# Fitting a helical minibinder to a Clostridioides oxidoreductase

An arginine stood out at this site on an NAD(P)-dependent oxidoreductase from Clostridioides, offering a binder both a long flank to lean against and a charged tip to pair with. Beyond it lay hydrophobic strand residues and a long helix of mixed nonpolar and charged side chains. All structures and binding outcomes here came from calculation rather than experiment.

Target sequence: MINIHQSNCLVLGYGRCAQILAKKLYALDANVCVGARNNDARSTANAFGYSSISLSQLDEKLLQFDYIFNTIPECILTKERLEKVSQEVTIIDIASSPGGVDYSVVKEAGINATLCLGLPGKYSPKTSGEILVNAIENIINERRD

Starting minibinder, 63 residues: MSSEEANVEALRVLAALYLVLPESPDIDPERMERVADDLFEEELDTDDPLVRRARRIFRRALR

Structure prediction before any mutation:
């Protein structure tokens, strides 16, 4: 049973996807932290009421988060970093396939990490949208059945 | 960024929220519905037939 209200949520990246996600998590009363490479992104996140950290601070900060949402399309959650997360963490990786998590060690480490609808970046936007909506519909129908 | 690209990014957020939140007894269903509705109104092209279909699918899942 996952409860976002009052949870500590890390959003990795601060592009359009990450900005939308942070806003919706904040509207659900999560404690939102943005992890971003550049100072301008972190300053903008702070202005919206989110805390922020640099990516160089991840190693010392990862333990505190209940949820980690990744939008960075390169492996940012390496084996070494996955050793520093809470054992109770839920990681939702929404970057393009193959994502930003080292999935080769996720199963052995017993970490709850999922590449959410990891579409390859090679598809056109129209094609990607159609595949994504069909995939969402299938997931919803399976859960209702 | 094209309208179609923006739609894909917003739909990814919608999917992530659905995967994390949909059946928690601690989440206010009306707040969830408002957050989803705001996402459709603010970030998605509601005239796009694909987005209209997504809206119907997601509303069914929340109810």
């Amino acid at each position: 049973m996952i409860n976002i209200h009052q949870s500590n949520c890390l959003v990795l990246g601060y592009g359009r996807c990450a900005q939308i996600l942070a806003k919706k998590l904040y509207a659900l009363d999560a404690n939102v932290c943005v992890g971003a490479r550049n100072n301008d992104a972190r300053s903008t996140a702070n202005a919206f009421g989110y805390s922020s950290i640099s990516l160089s601070q991840l190693d010392e900060k990862l333990l505190q988060f209940d949820y980690i949402f990744n939008t960075i399309p390169e492996c940012i959650l390496t084996k070494e970093r996955l050793e520093k997360v809470s054992q109770e963490v839920t990681i939702i990786d929404i970057a393009s396939s193959p994502g930003g998590v080292d999935y080769s060690v996720v199963k052995e480490a017993g970490i709850n990490a999922t590449l959410c609808l990891g579409l390859p970046g090679k598809y056109s936007p129209k094609t990607s949208g159609e595949i994504l909506v069909n995939a969402i519909e299938n997931i919803i129908n399976e859960r209702r059945d | 960024m094209s309208s179609e690209e923006a739609n894909v990014e917003a739909l990814r957020v919608l999917a992530a929220l659905y995967l994390v939140l949909p059946e928690s007894p601690d989440i206010d269903p009306e707040r969830m519905e408002r957050v989803a509705d705001d996402l459709f109104e603010e970030e998605l092209d509601t005239d796009d037939p694909l987005v209209r279909r997504a809206r119907r699918i997601f509303r069914r899942a929340l109810r």

That arginine, the target's Arg16, met both Glu9 in the binder's first helix and Glu43 in its second. The first helix also reached the target's strands at Phe69 and Ile92, while the third followed the target helix bearing Val133 and Ile140. Each variant was made from the best design so far, called the parent.

## L19Q, E23R and L44F

Together, L19Q, E23R and L44F outperformed the starting design in silico. In the first helix, Gln19 kept leucine's contact with target Cys116, exchanged Ile139 for Ile92 and hydrogen-bonded to Arg143, which a leucine side chain cannot do. Position 23 stayed peripheral, while loop residue 44, previously unengaged, now reached target Leu132. Either new interaction may have helped, and all three mutations were carried forward.

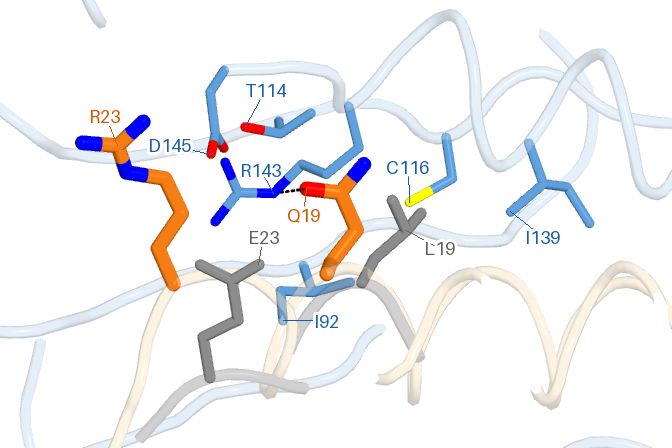
L19Q and E23R, with old side chains in gray, new ones in orange and target residues, including Ile92, Cys116 and Arg143, in blue. Throughout, dashed lines are the polar contacts of just the one model drawn; a bond that most other predictions lack is treated as absent in the text.

## E9I and A61F

Predicted affinity fell sharply with E9I and A61F. Ile9 touched target Arg16 and Cys17 as glutamate had, and Phe61 in the third helix kept target Ile140 while adding Arg143. The contacts did not explain the drop, although removing a negative charge beside Arg16 was a plausible cost.

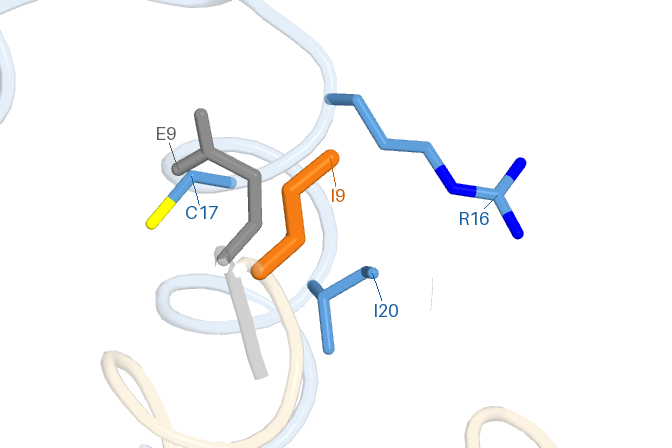
E9I beside target Arg16, Cys17 and Ile20.

## R12E and F44P

The pair R12E and F44P was strongly disfavored by the calculation. The parent's Arg12, in the first helix, lay against target Cys17 and Ile94 and hydrogen-bonded to the Ile94 backbone. Glutamate cannot donate that bond, and proline removed the ring that met target Leu132. The variant could not be placed reliably, so both explanations remained tentative.

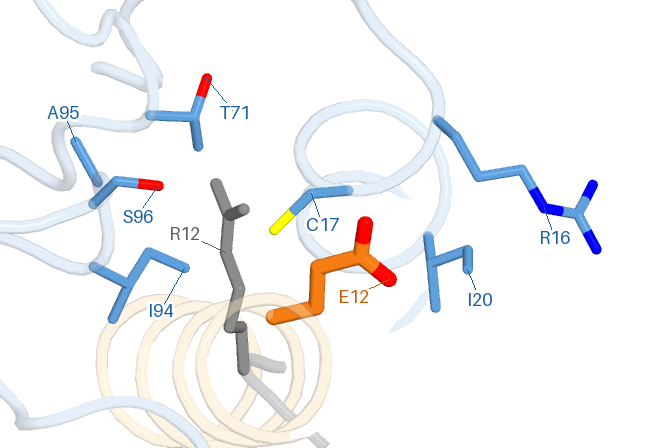
R12E laid onto the parent's pose, near target Cys17, Ile94 and Ser96.

## E4A, A16P and V51I

A variant carrying E4A, A16P and V51I ranked far worse, with no dependable binding arrangement. In the parent, Glu4 touched target Tyr123 and Pro125, Ala16 sat against Phe69 and Ile94, and Val51 in the third helix met Leu132. Proline interrupts helical hydrogen bonding, making Pro16 in the first helix a likely, though unproven, culprit.

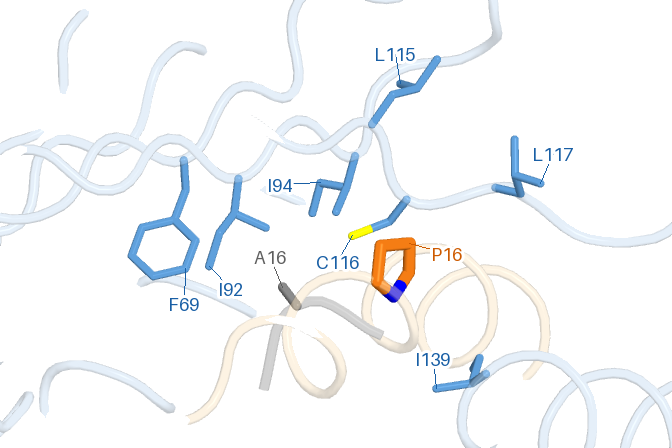
A16P superimposed on the parent's pose, among target Phe69, Ile92 and Ile94.

## S3E and E9D

With S3E and E9D, predicted affinity increased. Position 3, at the start of the first helix, had no lasting target contact before or after. Asp9 held the same charge as glutamate on a shorter side chain and still met target Arg16 and Cys17. Binder Asn7 gained a contact with target Tyr123, but the source of the improvement was unclear. This variant became the parent.

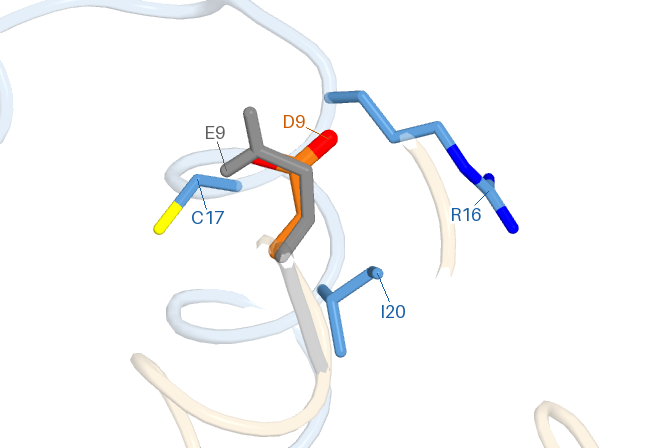
E9D next to target Arg16, Cys17 and Ile20.

## E4Q, E42N and F58Y

The combination of E4Q, E42N and F58Y underperformed badly in silico. Residue 4 moved from target Tyr123 and Ser124 to Pro125 and Lys126. In the second helix, neutral Asn42 lost glutamate's salt bridges to target Lys23 and Lys24, and in the third, Tyr58 lost phenylalanine's contact with target Ile136. Both losses could have contributed.

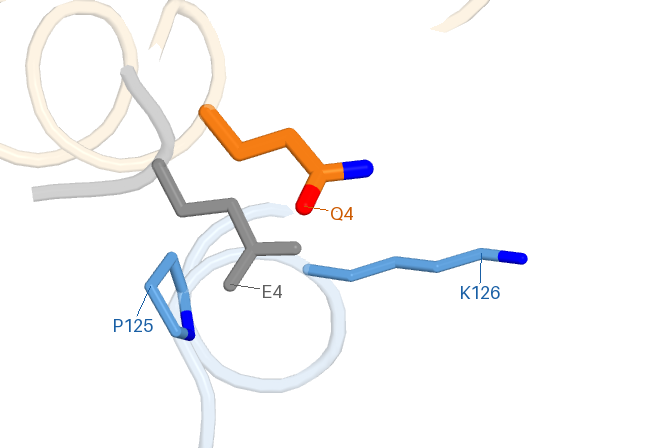
E4Q by target Pro125 and Lys126, with the parent laid onto the new pose.

## E3F and A16F

Introducing E3F and A16F produced a large decrease in predicted affinity. Position 3 remained unengaged. Where Ala16 had touched target Phe69 and Ile94, Phe16 met Leu21, Leu25, Phe69 and Ile92. The binder shifted, however, and its Arg12 lost the bond to the target's Ile94 backbone. The ring may have been too bulky to fit without displacing the helix.

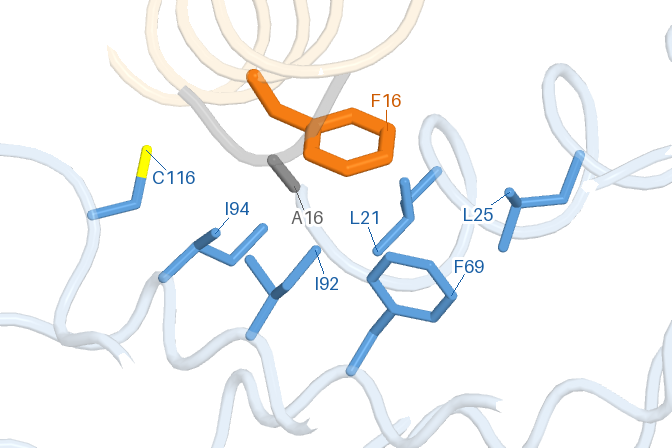
A16F among target Leu21, Leu25, Phe69 and Ile92.

## L39D, R53W and F58M

The calculation heavily disfavored L39D, R53W and F58M. Leu39 in the second helix had rested on target Ile20 and Lys24, while Arg53 and Phe58 in the third had met Val133 and Ile136, respectively. None of the replacements held a consistent contact, and the binder moved. Disturbing the packing of two helices at once probably mattered.

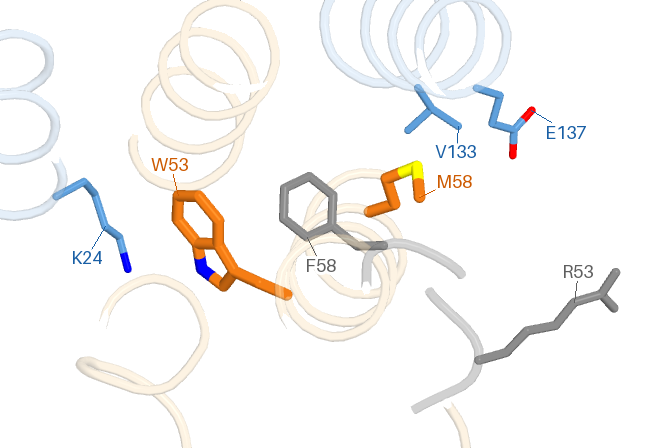
R53W and F58M with target Lys24, Val133 and Glu137, the parent overlaid on the new pose.

## P22R

On its own, P22R ranked far better and gave the new parent. Pro22 had made no stable target contact, and Arg22 only grazed target Arg143, so direct contact hardly explained the gain. Removing a proline late in the first helix may have let that helix settle differently. Consistent with this, binder Met1, Glu4 and Glu5 gained contacts with target Arg16, Lys126 and Pro125, respectively, while binder Asn7 and Val8 left Tyr123.

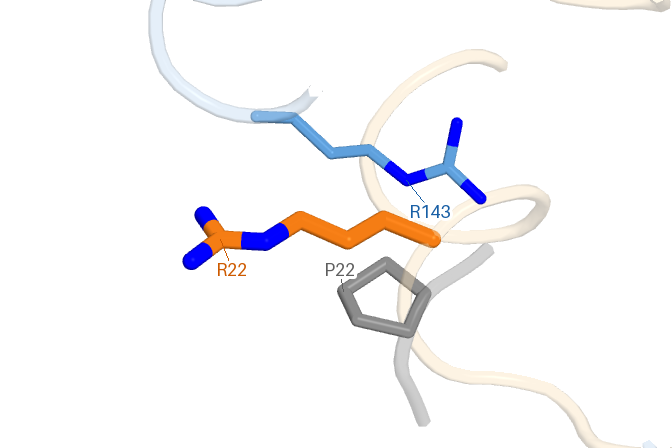
P22R alongside target Arg143.

## M1P, N7Y and L11A

Predicted affinity was essentially unchanged by M1P, N7Y and L11A, and the parent stayed. Pro1 lost methionine's contact with target Arg16. In the first helix, Leu11 had covered target Gly129, Leu132 and Val133, whereas alanine only skimmed the surface. New contacts with target Ser128, from binder Tyr7, Glu3 and Glu4, may have compensated.

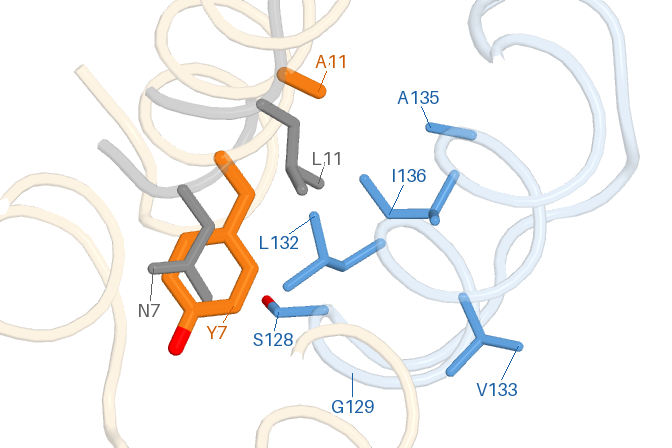
L11A and N7Y near target Ser128, Gly129, Leu132 and Val133.

## R12V, P25Y and M32V

The variant with R12V, P25Y and M32V fell far behind the parent in silico, and its placement was uncertain. Arg12 had been hydrogen-bonding to target Ser96 and the Ile94 backbone, which valine's side chain cannot do. Loop residue Pro25 had lain along the target's first three residues, and Met32 in the second helix against Leu28, so the damage could have had several sources.

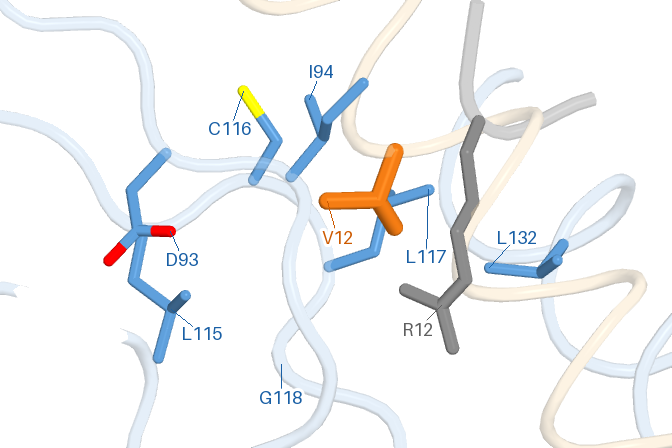
R12V placed on the parent's pose, near target Ile94, Cys116 and Leu117.

## D9Y, L17Q and Q19M

Combining D9Y, L17Q and Q19M lowered predicted affinity steeply and left no trustworthy model of the complex. In the parent, Asp9 formed a salt bridge with target Arg16, Leu17 leaned on Lys24, and Gln19 met Ile92 and Cys116. Losing the acid at position 9 was again a possible cause, but it was not tested alone.

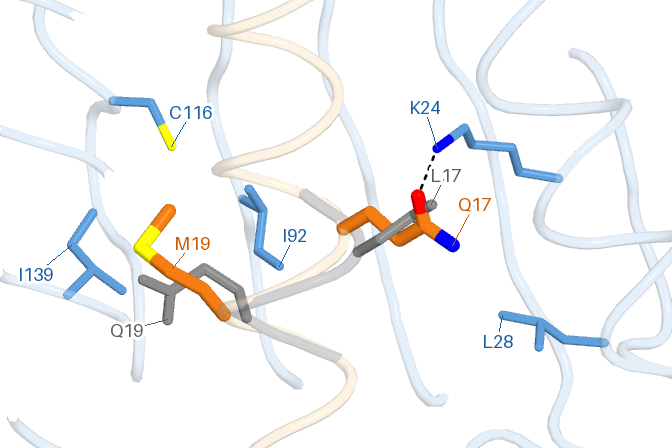
Q19M and L17Q with target Lys24, Leu28, Ile92 and Cys116.

## Q19L

The reversion Q19L ranked worse than the parent. Both side chains touched target Ile92 and Cys116, and this parent's Gln19 no longer showed the bond to Arg143, so local contacts gave no explanation. Farther along the helix, binder Glu4 and Val8 lost contacts while Leu11 and Arg12 gained some, suggesting that glutamine influenced how the helix sat.

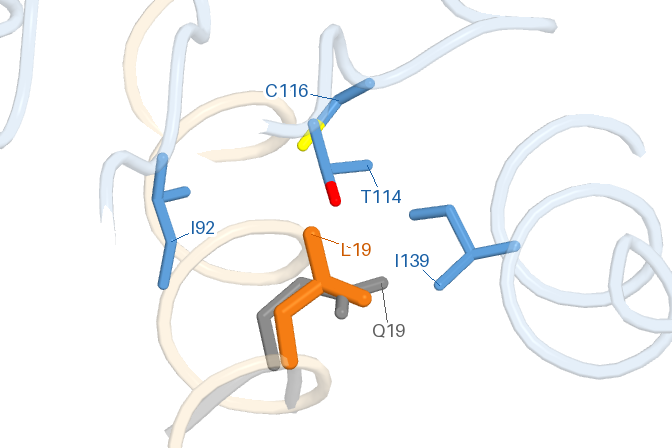
Q19L beside target Ile92, Thr114, Cys116 and Ile139.

## L11A and E43Q

Paired together, L11A and E43Q were disfavored by the calculation. Ala11 touched target Pro120 in place of Gly129, Leu132 and Val133. Gln43 stayed against target Ile20 but replaced the salt bridge to Arg16 with a hydrogen bond. The earlier tolerance of L11A pointed toward the lost charge, though its companion mutations then might have masked a cost.

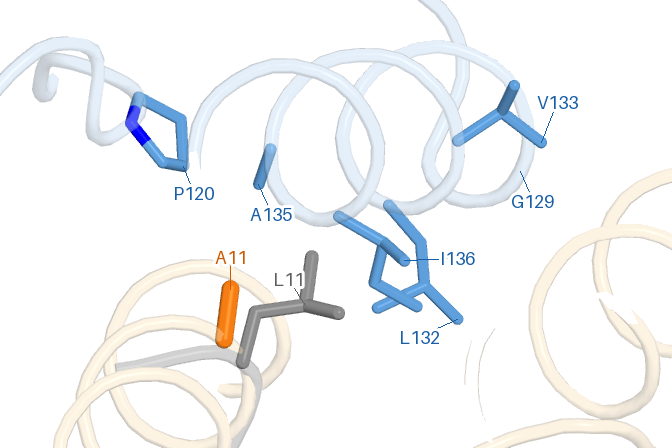
L11A with target Pro120, Gly129, Leu132 and Val133.

## L17Y

The single mutation L17Y underperformed by a wide margin in silico. Leucine in the first helix had rested against target Lys24, whereas tyrosine met Leu28 instead, and binder Arg23 lost a hydrogen bond to target Asn112. A compact aliphatic side chain probably suited the lysine's hydrocarbon stem better than a large ring did.

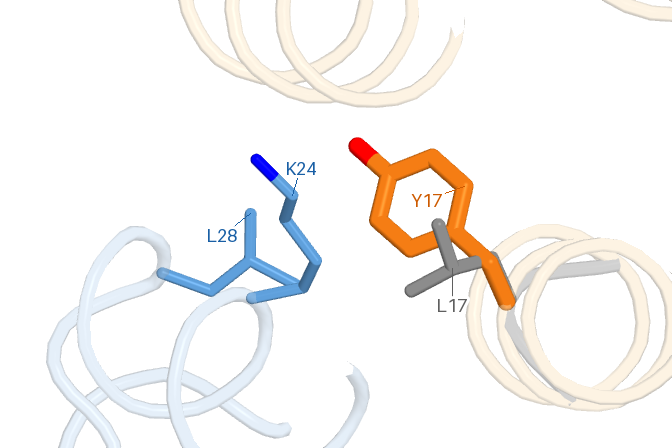
L17Y near target Lys24 and Leu28.

## R53W, A54S and R60Q

Predicted affinity decreased with R53W, A54S and R60Q, all in the third helix. Trp53 still touched target Val133, Asn134 and Glu137, but without arginine's hydrogen bond to Asn134 or salt bridge to Glu137. Ser54 only brushed Val133, where alanine had packed, and Gln60 lost both a salt bridge to Glu137 and a backbone hydrogen bond to target Arg144. Poorer charge pairing was a reasonable explanation.

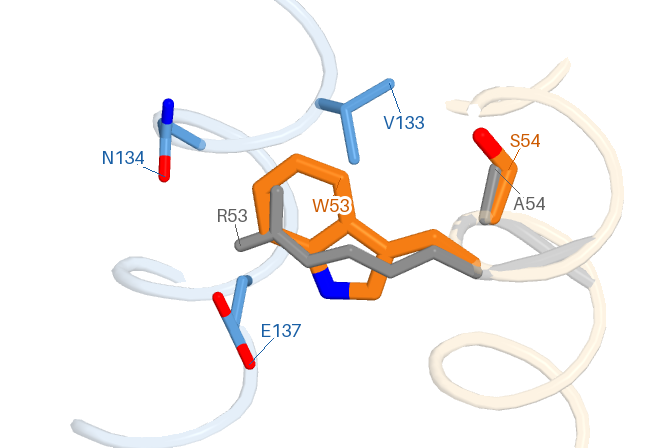
R53W and A54S facing target Val133, Asn134 and Glu137.

## What the predictions favored

The best design was the parent established by P22R, which also carried S3E, E9D, L19Q, E23R and L44F. It ranked far better than the start, and its interface was modelled with confidence.

Final sequence: MSEEEANVDALRVLAALYQVLRRSPDIDPERMERVADDLFEEEFDTDDPLVRRARRIFRRALR

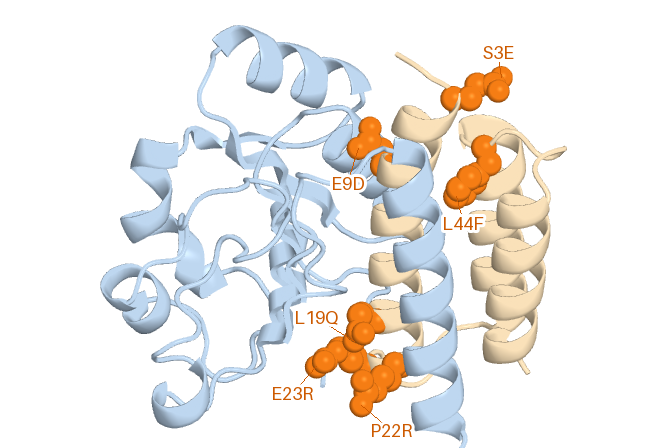
The final complex, with the target in pale blue, the binder in pale orange and side chains that differ from the start as orange spheres.

The predictions favored a first helix lying close against the target, with small Ala16 at target Phe69 and Ile94, nonpolar Val13 and Val20 on either side, and Arg12 donating hydrogen bonds to target Ser96 and the Ile94 backbone. Single mutations gave the firmest evidence, supporting leucine over tyrosine at binder position 17, glutamine over leucine at 19, and arginine over proline at 22.

Around that core, the favored design matched charges. Binder Asp9 and Glu43 paired with target Arg16, Glu42 with target Lys23 and Lys24, and Arg53 and Arg60 with target Glu137. The calculations argued against removing these charges, replacing Arg12, putting proline or a bulky ring at position 16, or giving up the hydrophobic Leu39, although each of those warnings came from mutations made in combination.